The starting design was an antibody Fv set against a helix-turn-helix domain-containing protein from Escherichia. Nothing described here was measured: every structure and outcome is a computed prediction.

Target sequence: LNLLSIHSESLIKKKLLLENTSFSKLLLDTRMAFAIKLLKQNRPLKQVSKSCGFSSISYFVCLFRQYYNCTPCEYVKHQLSSGK

Starting design: VH: DVQLQESGPSLVKPSQTLSLTCSVTGDSITYGYGSWIRKFPGNRLEYMGYVDDEGDTYYNPSLKSRISITRDTSKNQYYLDLNSVTTEDTATYYCANVQDLYWGQGTLVTVSA VL: DIVLTQSPATLSVTPGNSVSLSCRASQSVGNVLHWYQQKSHESPRLLIKFASMLDSGIPSRFSGSGSGTDFTLSINSVETEDFGMYFCQQEETDLHTFGGGTKLEIK

This is the structural model for those sequences.
Amino acid sequence: LNLLSIHSESLIKKKLLLENTSFSKLLLDTRMAFAIKLLKQNRPLKQVSKSCGFSSISYFVCLFRQYYNCTPCEYVKHQLSSGK
Amino acid sequence: DVQLQESGPSLVKPSQTLSLTCSVTGDSITYGYGSWIRKFPGNRLEYMGYVDDEGDTYYNPSLKSRISITRDTSKNQYYLDLNSVTTEDTATYYCANVQDLYWGQGTLVTVSA
Amino acid sequence: DIVLTQSPATLSVTPGNSVSLSCRASQSVGNVLHWYQQKSHESPRLLIKFASMLDSGIPSRFSGSGSGTDFTLSINSVETEDFGMYFCQQEETDLHTFGGGTKLEIK
């Protein structure tokens, strides 16, 4: 959060707790929904990760797996099997 | 379950090219990154590089003039070529997928005359 | 290159006691730091990913903490199967790097 980096960490944490995980959840929901959209367009994993704002592909895959209970590769493989 | 398995010669002569294959089962490499790591005698680990899901590569600068990492998505395999080897290239070589943090079992390659 | 410095190089401990292993990065790696255990003649075993996430099947006596440049692997109540080499790895940059390792041995 570059805009918030100029504030004290303690103040930022308190504000996030009050208005709360809804911003962090909204950001995560948006990133994960965009990931699905790009994967359905058969975009390379590198492009999907970067377009969703992740610099680490392993971190992107980890979060995707936590969110959807499958990896991006498993998702695409399942989509191709279902669509055949 | 994803599995990676290295294969290739265990003995290579100096000045030759070391060529290894990583066979991947349980998932398609089309949507992943493959990488090579080696462990020297004395337990030092060195990252060699990766090939991404578009076929583009990144190489450790210390190896850039000698290394080639490629893939064949139809065979679901990654490849390592290391040119002009010396005894200092003796190591256990591992392939790994970057995105899932899985490692193969490793294969010891000895470079000796 | 991001240099990962692990300390101590060797840590002697009596089973049942707790220990902490340090990994320090020469520049920030965010949370993209992993901990592995490696025993002789085996592949590295992932313990902790992304600084603090326990990998599946790893005993809960293992935990990780830290972010940025300072990272700690903690083992509560060390068991005899825990002796061996531990190393950290960063993946924040394209040139992934590894620490030199900490040997955990019986006191």

Numbering runs sequentially along each chain, not by an antibody scheme. Binder residues are marked VH or VL, and unmarked residues belong to the target.

The acidic CDR-H2 loop gathered around Pro44, Leu45 and Lys46, while CDR-H1 lay against Lys46, Ile57, Cys73 and Val76, and CDR-H3 reached Val61. VL covered the stretch from Ser56 to Cys62, with its framework residue VL Lys49 close to the like charge of Arg65. This served as the first working design.

The first design changed VH Asp52 to Arg and VL Phe50 to Tyr. The aspartate had formed a salt bridge with Lys46, and the phenylalanine had packed against Ser58, Tyr59 and Cys62. With these substitutions in place, predicted binding was much weaker than for the working design. No reliable pose emerged. Arginine may have repelled Lys46, although the added hydroxyl could also have contributed.

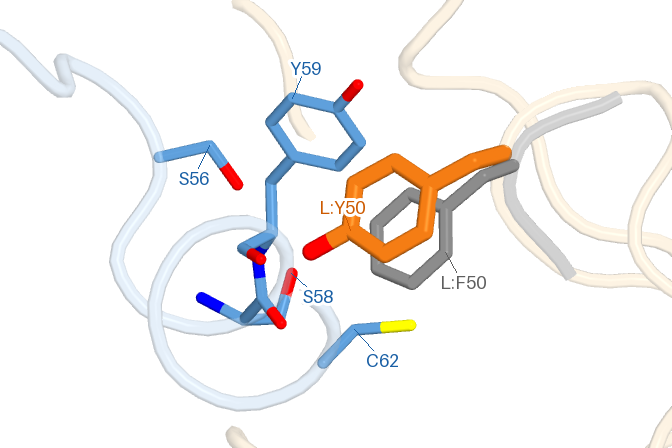
VL Phe50 to Tyr on the earlier pose, near Ser56, Ser58, Tyr59 and Cys62, with the old side chain gray, the new one orange and target residues blue. Each close-up shows one of several predicted models, with close polar atoms joined by dashes; only those that persist from model to model count as bonds in the text.

The next design changed VH Tyr33 to Met and VL Val32 to Asn. The tyrosine had rested on Lys46 and Ile57, and the valine on Ser56. Predicted binding fell, and the Fv could not be placed with confidence. Flexible methionine may have been a poor replacement for a flat ring, or asparagine too polar for its site.

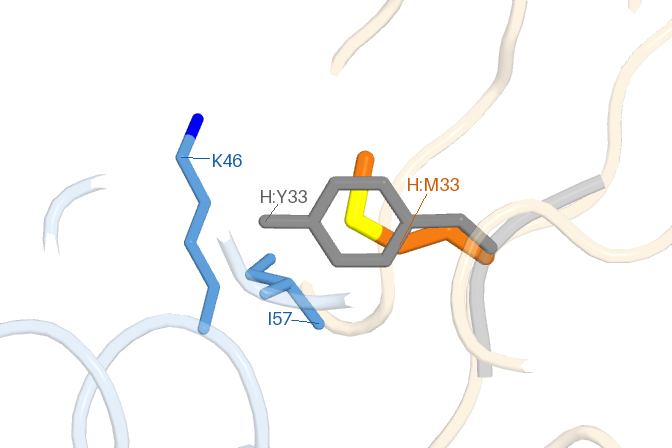
VH Tyr33 to Met, beside Lys46 and Ile57.

VH Glu54 to Tyr was then paired with VL Phe50 to Tyr. The glutamate had touched Pro44, formed a salt bridge with Lys46 and hydrogen bonded to Gln47, while the phenylalanine lay on Ser58, Tyr59 and Cys62. There was reason to expect much weaker binding. The pose was uncertain, and the loss of an acid near Lys46 could not be separated from the change in VL.

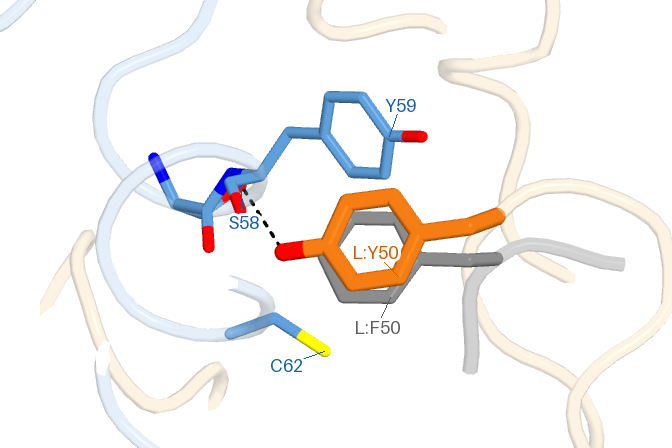
VL Phe50 to Tyr, beside Ser58, Tyr59 and Cys62.

Another design changed VH Ser28, which grazed Cys73, to Arg, and VH Tyr33, which covered Lys46 and Ile57, to Asp. The modelled interface became much weaker, with no dependable pose. Aspartate might seem a natural partner for Lys46, but it probably left nonpolar Ile57 facing a charge instead of a ring.

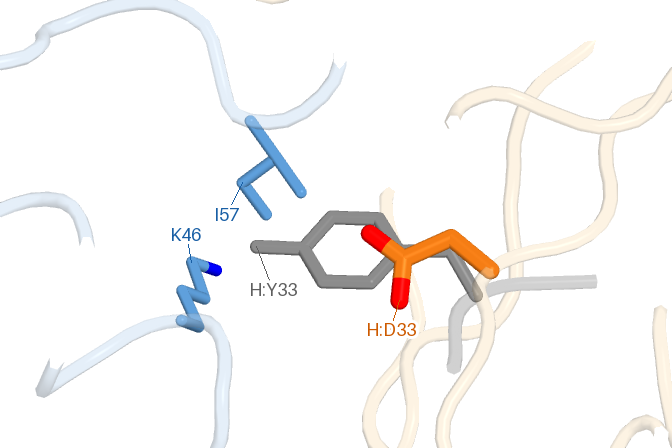
VH Tyr33 to Asp, beside Lys46 and Ile57.

VH Tyr33 to Trp was tried with VH Leu101 to Met. The tyrosine had packed on Lys46 and Ile57, whereas the leucine only brushed Ser58. Predicted binding was stronger than for the working design, and both substitutions were carried forward. Tryptophan kept the same partners, and methionine made no lasting contact. VH Gln99 now reached Ile57 and VL Glu92 hydrogen bonded to Ser55, although VH Asp53 left Pro44. The broader ring plausibly covered more nonpolar surface, but its effect was not isolated.

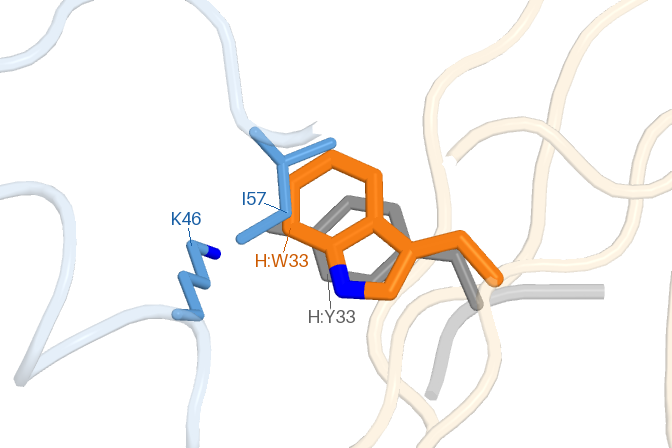
VH Tyr33 to Trp, beside Lys46 and Ile57.

Next came VH Asp52 to Ala and VL Glu91 to Asp, replacing a salt-bridge partner of Lys46 and a hydrogen-bond partner of Ser58. Predicted binding rose, and this became the working design. Alanine still packed on Lys46, while VL Asp91 kept Ser58 and added a backbone hydrogen bond with Ser56. VH Asp53 regained Pro44, VL Val32 moved from Ser56 to Tyr59, and VH Glu54 lost its bond to Gln47. The shorter acid may have fitted the serines better, while the remaining CDR-H2 acids perhaps sufficed for Lys46.

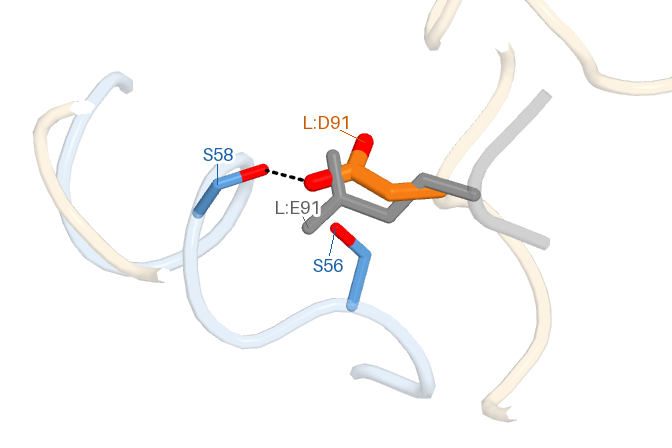
VL Glu91 to Asp, beside Ser56 and Ser58.

The following design introduced VL Asn31 to Asp and VL Phe50 to Asp. The asparagine had skimmed Tyr59, and the ring had lain across Ser58, Tyr59 and Cys62. Binding was expected to weaken. The Fv adopted a different pose, in which VL Asp50 packed against and hydrogen bonded to Tyr59, and VL Asp31 had no steady partner. The new bond apparently did not repay the lost aromatic packing.

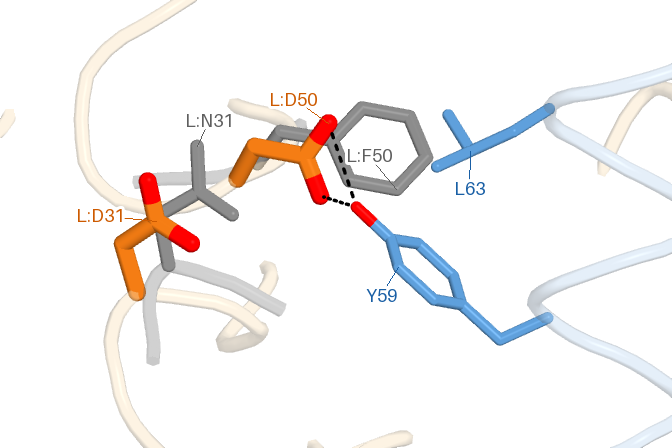
VL Phe50 to Asp and VL Asn31 to Asp near Tyr59 and Leu63, with the old binder overlaid on the new pose.

VH Gln99 to Val was combined with VL Phe50 to Glu. The glutamine had lain against Ile57 and Val61, and the phenylalanine against Ser58, Tyr59 and Cys62. The computed interface became much weaker, and no convincing pose was found. Valine may have been too short, and glutamate probably suited the uncharged patch poorly.

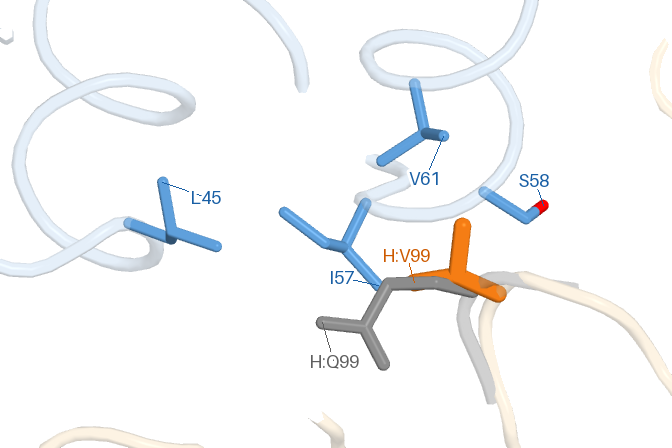
VH Gln99 to Val on the earlier pose, near Leu45, Ile57, Ser58 and Val61.

VL Phe50 to Tyr returned, now with VL Asp91 to Asn. These residues had shared Ser58, the ring also touching Tyr59 and Cys62 and the acid bonding to Ser56. Predicted binding was much weaker than for the working design. The pose shifted: tyrosine lay on Tyr59, Leu63 and Gln66, and asparagine lost the hydrogen bonds. Across the interface, VH Trp33 left Lys46 and VH Asp27 lost a salt bridge with Lys77. Either small chemical change could have displaced the whole Fv.

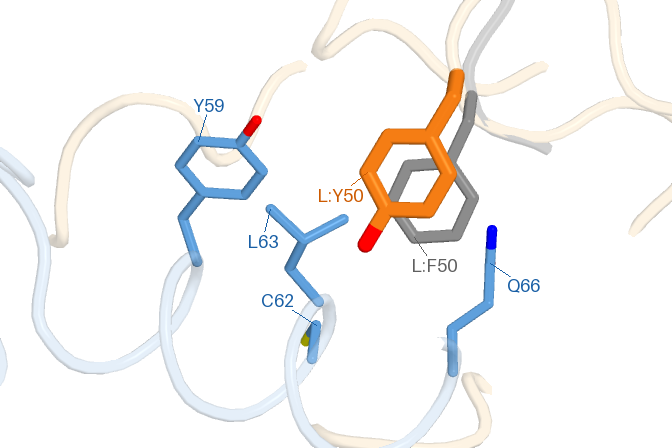
VL Phe50 to Tyr near Tyr59, Cys62, Leu63 and Gln66, with the old binder overlaid on the new pose.

A further design changed VH Asp53 to Gly and VL Asp94 to Thr. VH Asp53 had packed on Pro44 and Leu45 and hydrogen bonded to the backbone of Leu45 and Lys46, whereas VL Asp94 hardly met Ser55. Predicted binding fell sharply, leaving no trustworthy pose. Removal of the side chain that held the target backbone seemed the likelier cause.

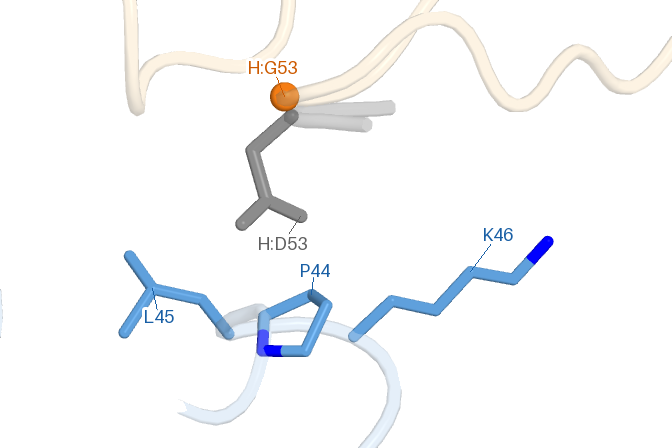
VH Asp53 to Gly on the earlier pose, near Pro44, Leu45 and Lys46.

VH Asp53 to Glu, at that same backbone contact, was tested with VL Phe50 to Leu, on the patch around Tyr59. There was reason to expect far weaker binding, and the placement was unresolved. Backbone hydrogen bonds demand precise geometry, so glutamate may have overreached; leucine also lacked the flat face of the ring.

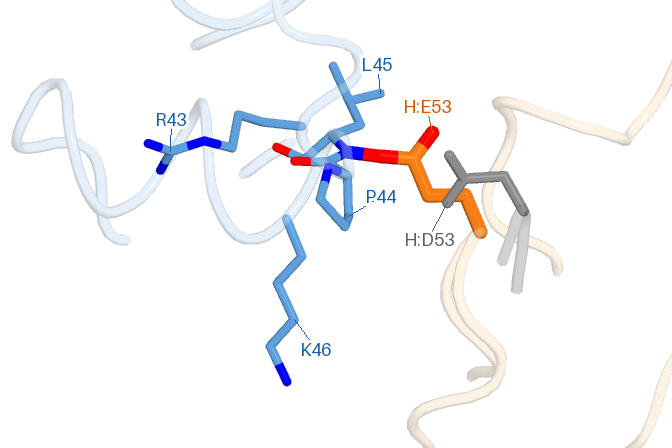
VH Asp53 to Glu, beside Arg43, Pro44, Leu45 and Lys46.

The next pair was VH Trp33 to Phe and VH Val98 to Phe. Both original residues had packed on Ile57, the tryptophan also on Lys46. The modelled interface became much weaker and had no settled pose. Shrinking one neighbor and enlarging the other may have spoiled their joint fit around Ile57.

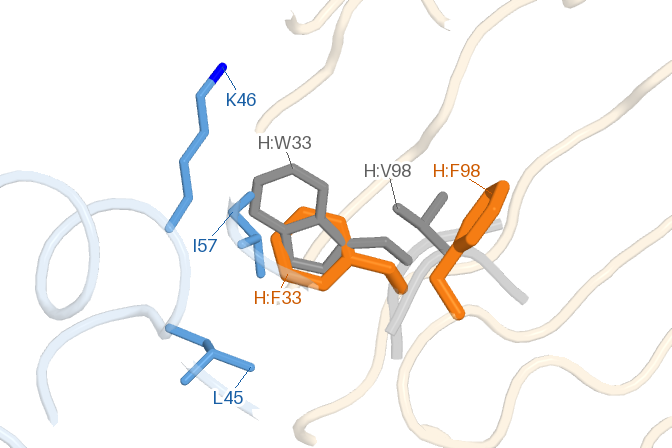
VH Trp33 to Phe and VH Val98 to Phe, beside Leu45, Lys46 and Ile57.

VH Trp33 to Tyr accompanied VL Glu92 to Arg. The tryptophan had covered Lys46 and Ile57, and the glutamate had hydrogen bonded to Ser55. Predicted binding was far below that of the working design, without a credible pose. Because tyrosine had been accommodated at the start, suspicion fell more on the charge reversal.

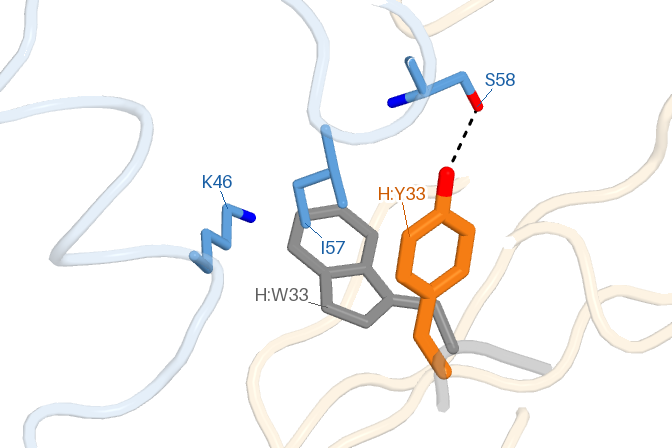
VH Trp33 to Tyr, beside Lys46, Ile57 and Ser58.

Then came VH Tyr31 to Leu and VL Asn31 to Val. The tyrosine had packed on Cys73 and Val76, and the asparagine had only skimmed Tyr59. Predicted binding rose, and both were retained. Leucine kept both contacts, valine packed against Tyr59, VL Val32 regained Ser56, and VL Lys49 no longer lay close to Arg65. Aliphatic side chains plausibly suited both nonpolar surfaces, though their contributions could not be separated.

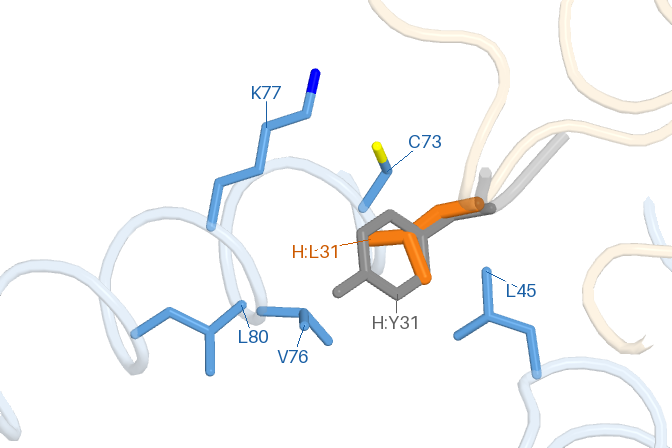
VH Tyr31 to Leu, beside Leu45, Cys73, Val76, Lys77 and Leu80.

VH Glu54 to Asp was made alone, at a residue that by then packed only on Pro44. Binding was expected to strengthen, and this became the working design. Aspartate packed on both Pro44 and Lys46, and VH Ala52 recovered contact with that lysine. The shorter side chain probably let the loop sit closer, outweighing the return of VL Lys49 toward Arg65 and the departure of VL Val32 from Ser56.

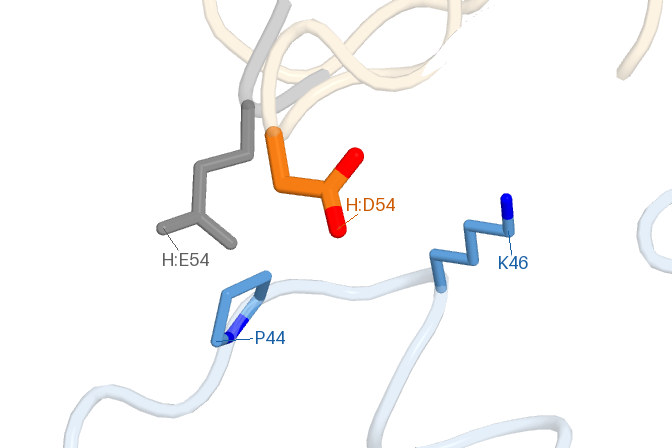
VH Glu54 to Asp, beside Pro44 and Lys46.

VH Trp33 to Met and VH Asp53 to Ile replaced the ring on Lys46 and Ile57 and the acid bonded to the backbone of Leu45 and Lys46. The computed interface became much weaker, and no pose could be trusted. Isoleucine's side chain cannot accept hydrogen bonds, and methionine probably covered less surface.

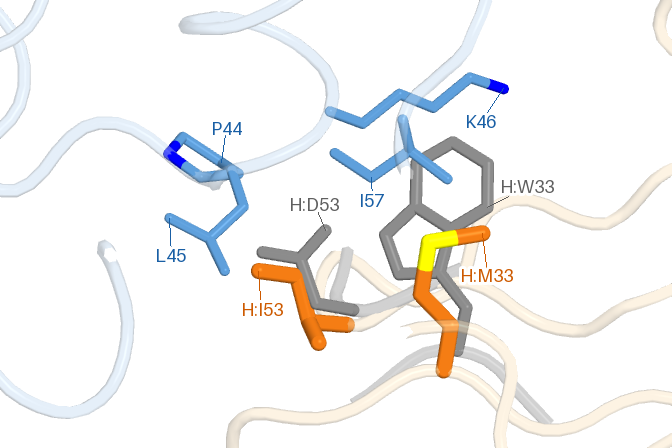
VH Asp53 to Ile and VH Trp33 to Met on the earlier pose, near Pro44, Leu45, Lys46 and Ile57.

VH Leu31 to Gly was paired with VL Glu92 to Asp. The leucine had rested on Cys73 and Val76, and the glutamate had hydrogen bonded to Ser55. Predicted binding was weaker than for the working design. Aspartate held Ser55 and added a backbone bond, but glycine only grazed Leu45 and Cys73. VH Asp27 also lost Lys77, and VH Asp54 lost Lys46. The missing leucine side chain was the more likely cause.

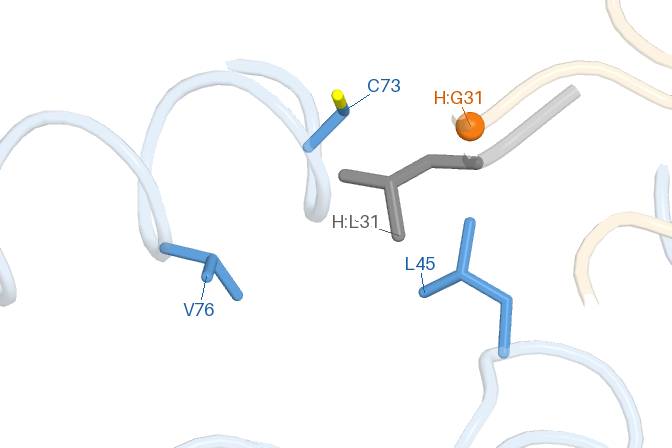
VH Leu31 to Gly, beside Leu45, Cys73 and Val76.

The best design was therefore the one completed by VH Glu54 to Asp. It also carried VH Leu31, Trp33, Ala52 and Met101, and VL Val31 and Asp91. Its interface was confidently modelled, and its predicted binding was far stronger than at the start.

Final design: VH: DVQLQESGPSLVKPSQTLSLTCSVTGDSITLGWGSWIRKFPGNRLEYMGYVADDGDTYYNPSLKSRISITRDTSKNQYYLDLNSVTTEDTATYYCANVQDMYWGQGTLVTVSA VL: DIVLTQSPATLSVTPGNSVSLSCRASQSVGVVLHWYQQKSHESPRLLIKFASMLDSGIPSRFSGSGSGTDFTLSINSVETEDFGMYFCQQDETDLHTFGGGTKLEIK

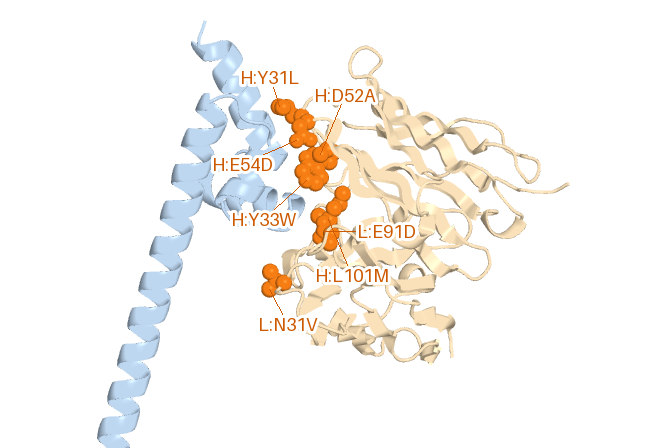
The final complex, with the target pale blue, the binder pale orange and side chains differing from the start as orange spheres.

Although most substitutions were tested in pairs, the predictions favored a consistent arrangement. Around Pro44, Leu45 and Lys46, they favored a compact acidic loop: VH Asp53 on the backbone, VH Asp54 against the proline and lysine, VH Asp56 in a salt bridge, and a small residue at VH position 52. Ile57 was best served by VH Trp33, supported by VH Val98 and Gln99. The surface at Cys73 and Val76 suited leucine at VH position 31, with VH Asp27 pairing with nearby Lys77. The patch around Tyr59 suited VL Phe50 and Val31, while Ser55, Ser56 and Ser58 suited the acids VL Asp91 and Glu92.

The predictions argued against positive charge beside Lys46 or Ser55, acids in place of the packing rings, and glycine where a side chain made contact. Every design that replaced VH Asp53 or VL Phe50, even conservatively, was predicted to bind more weakly.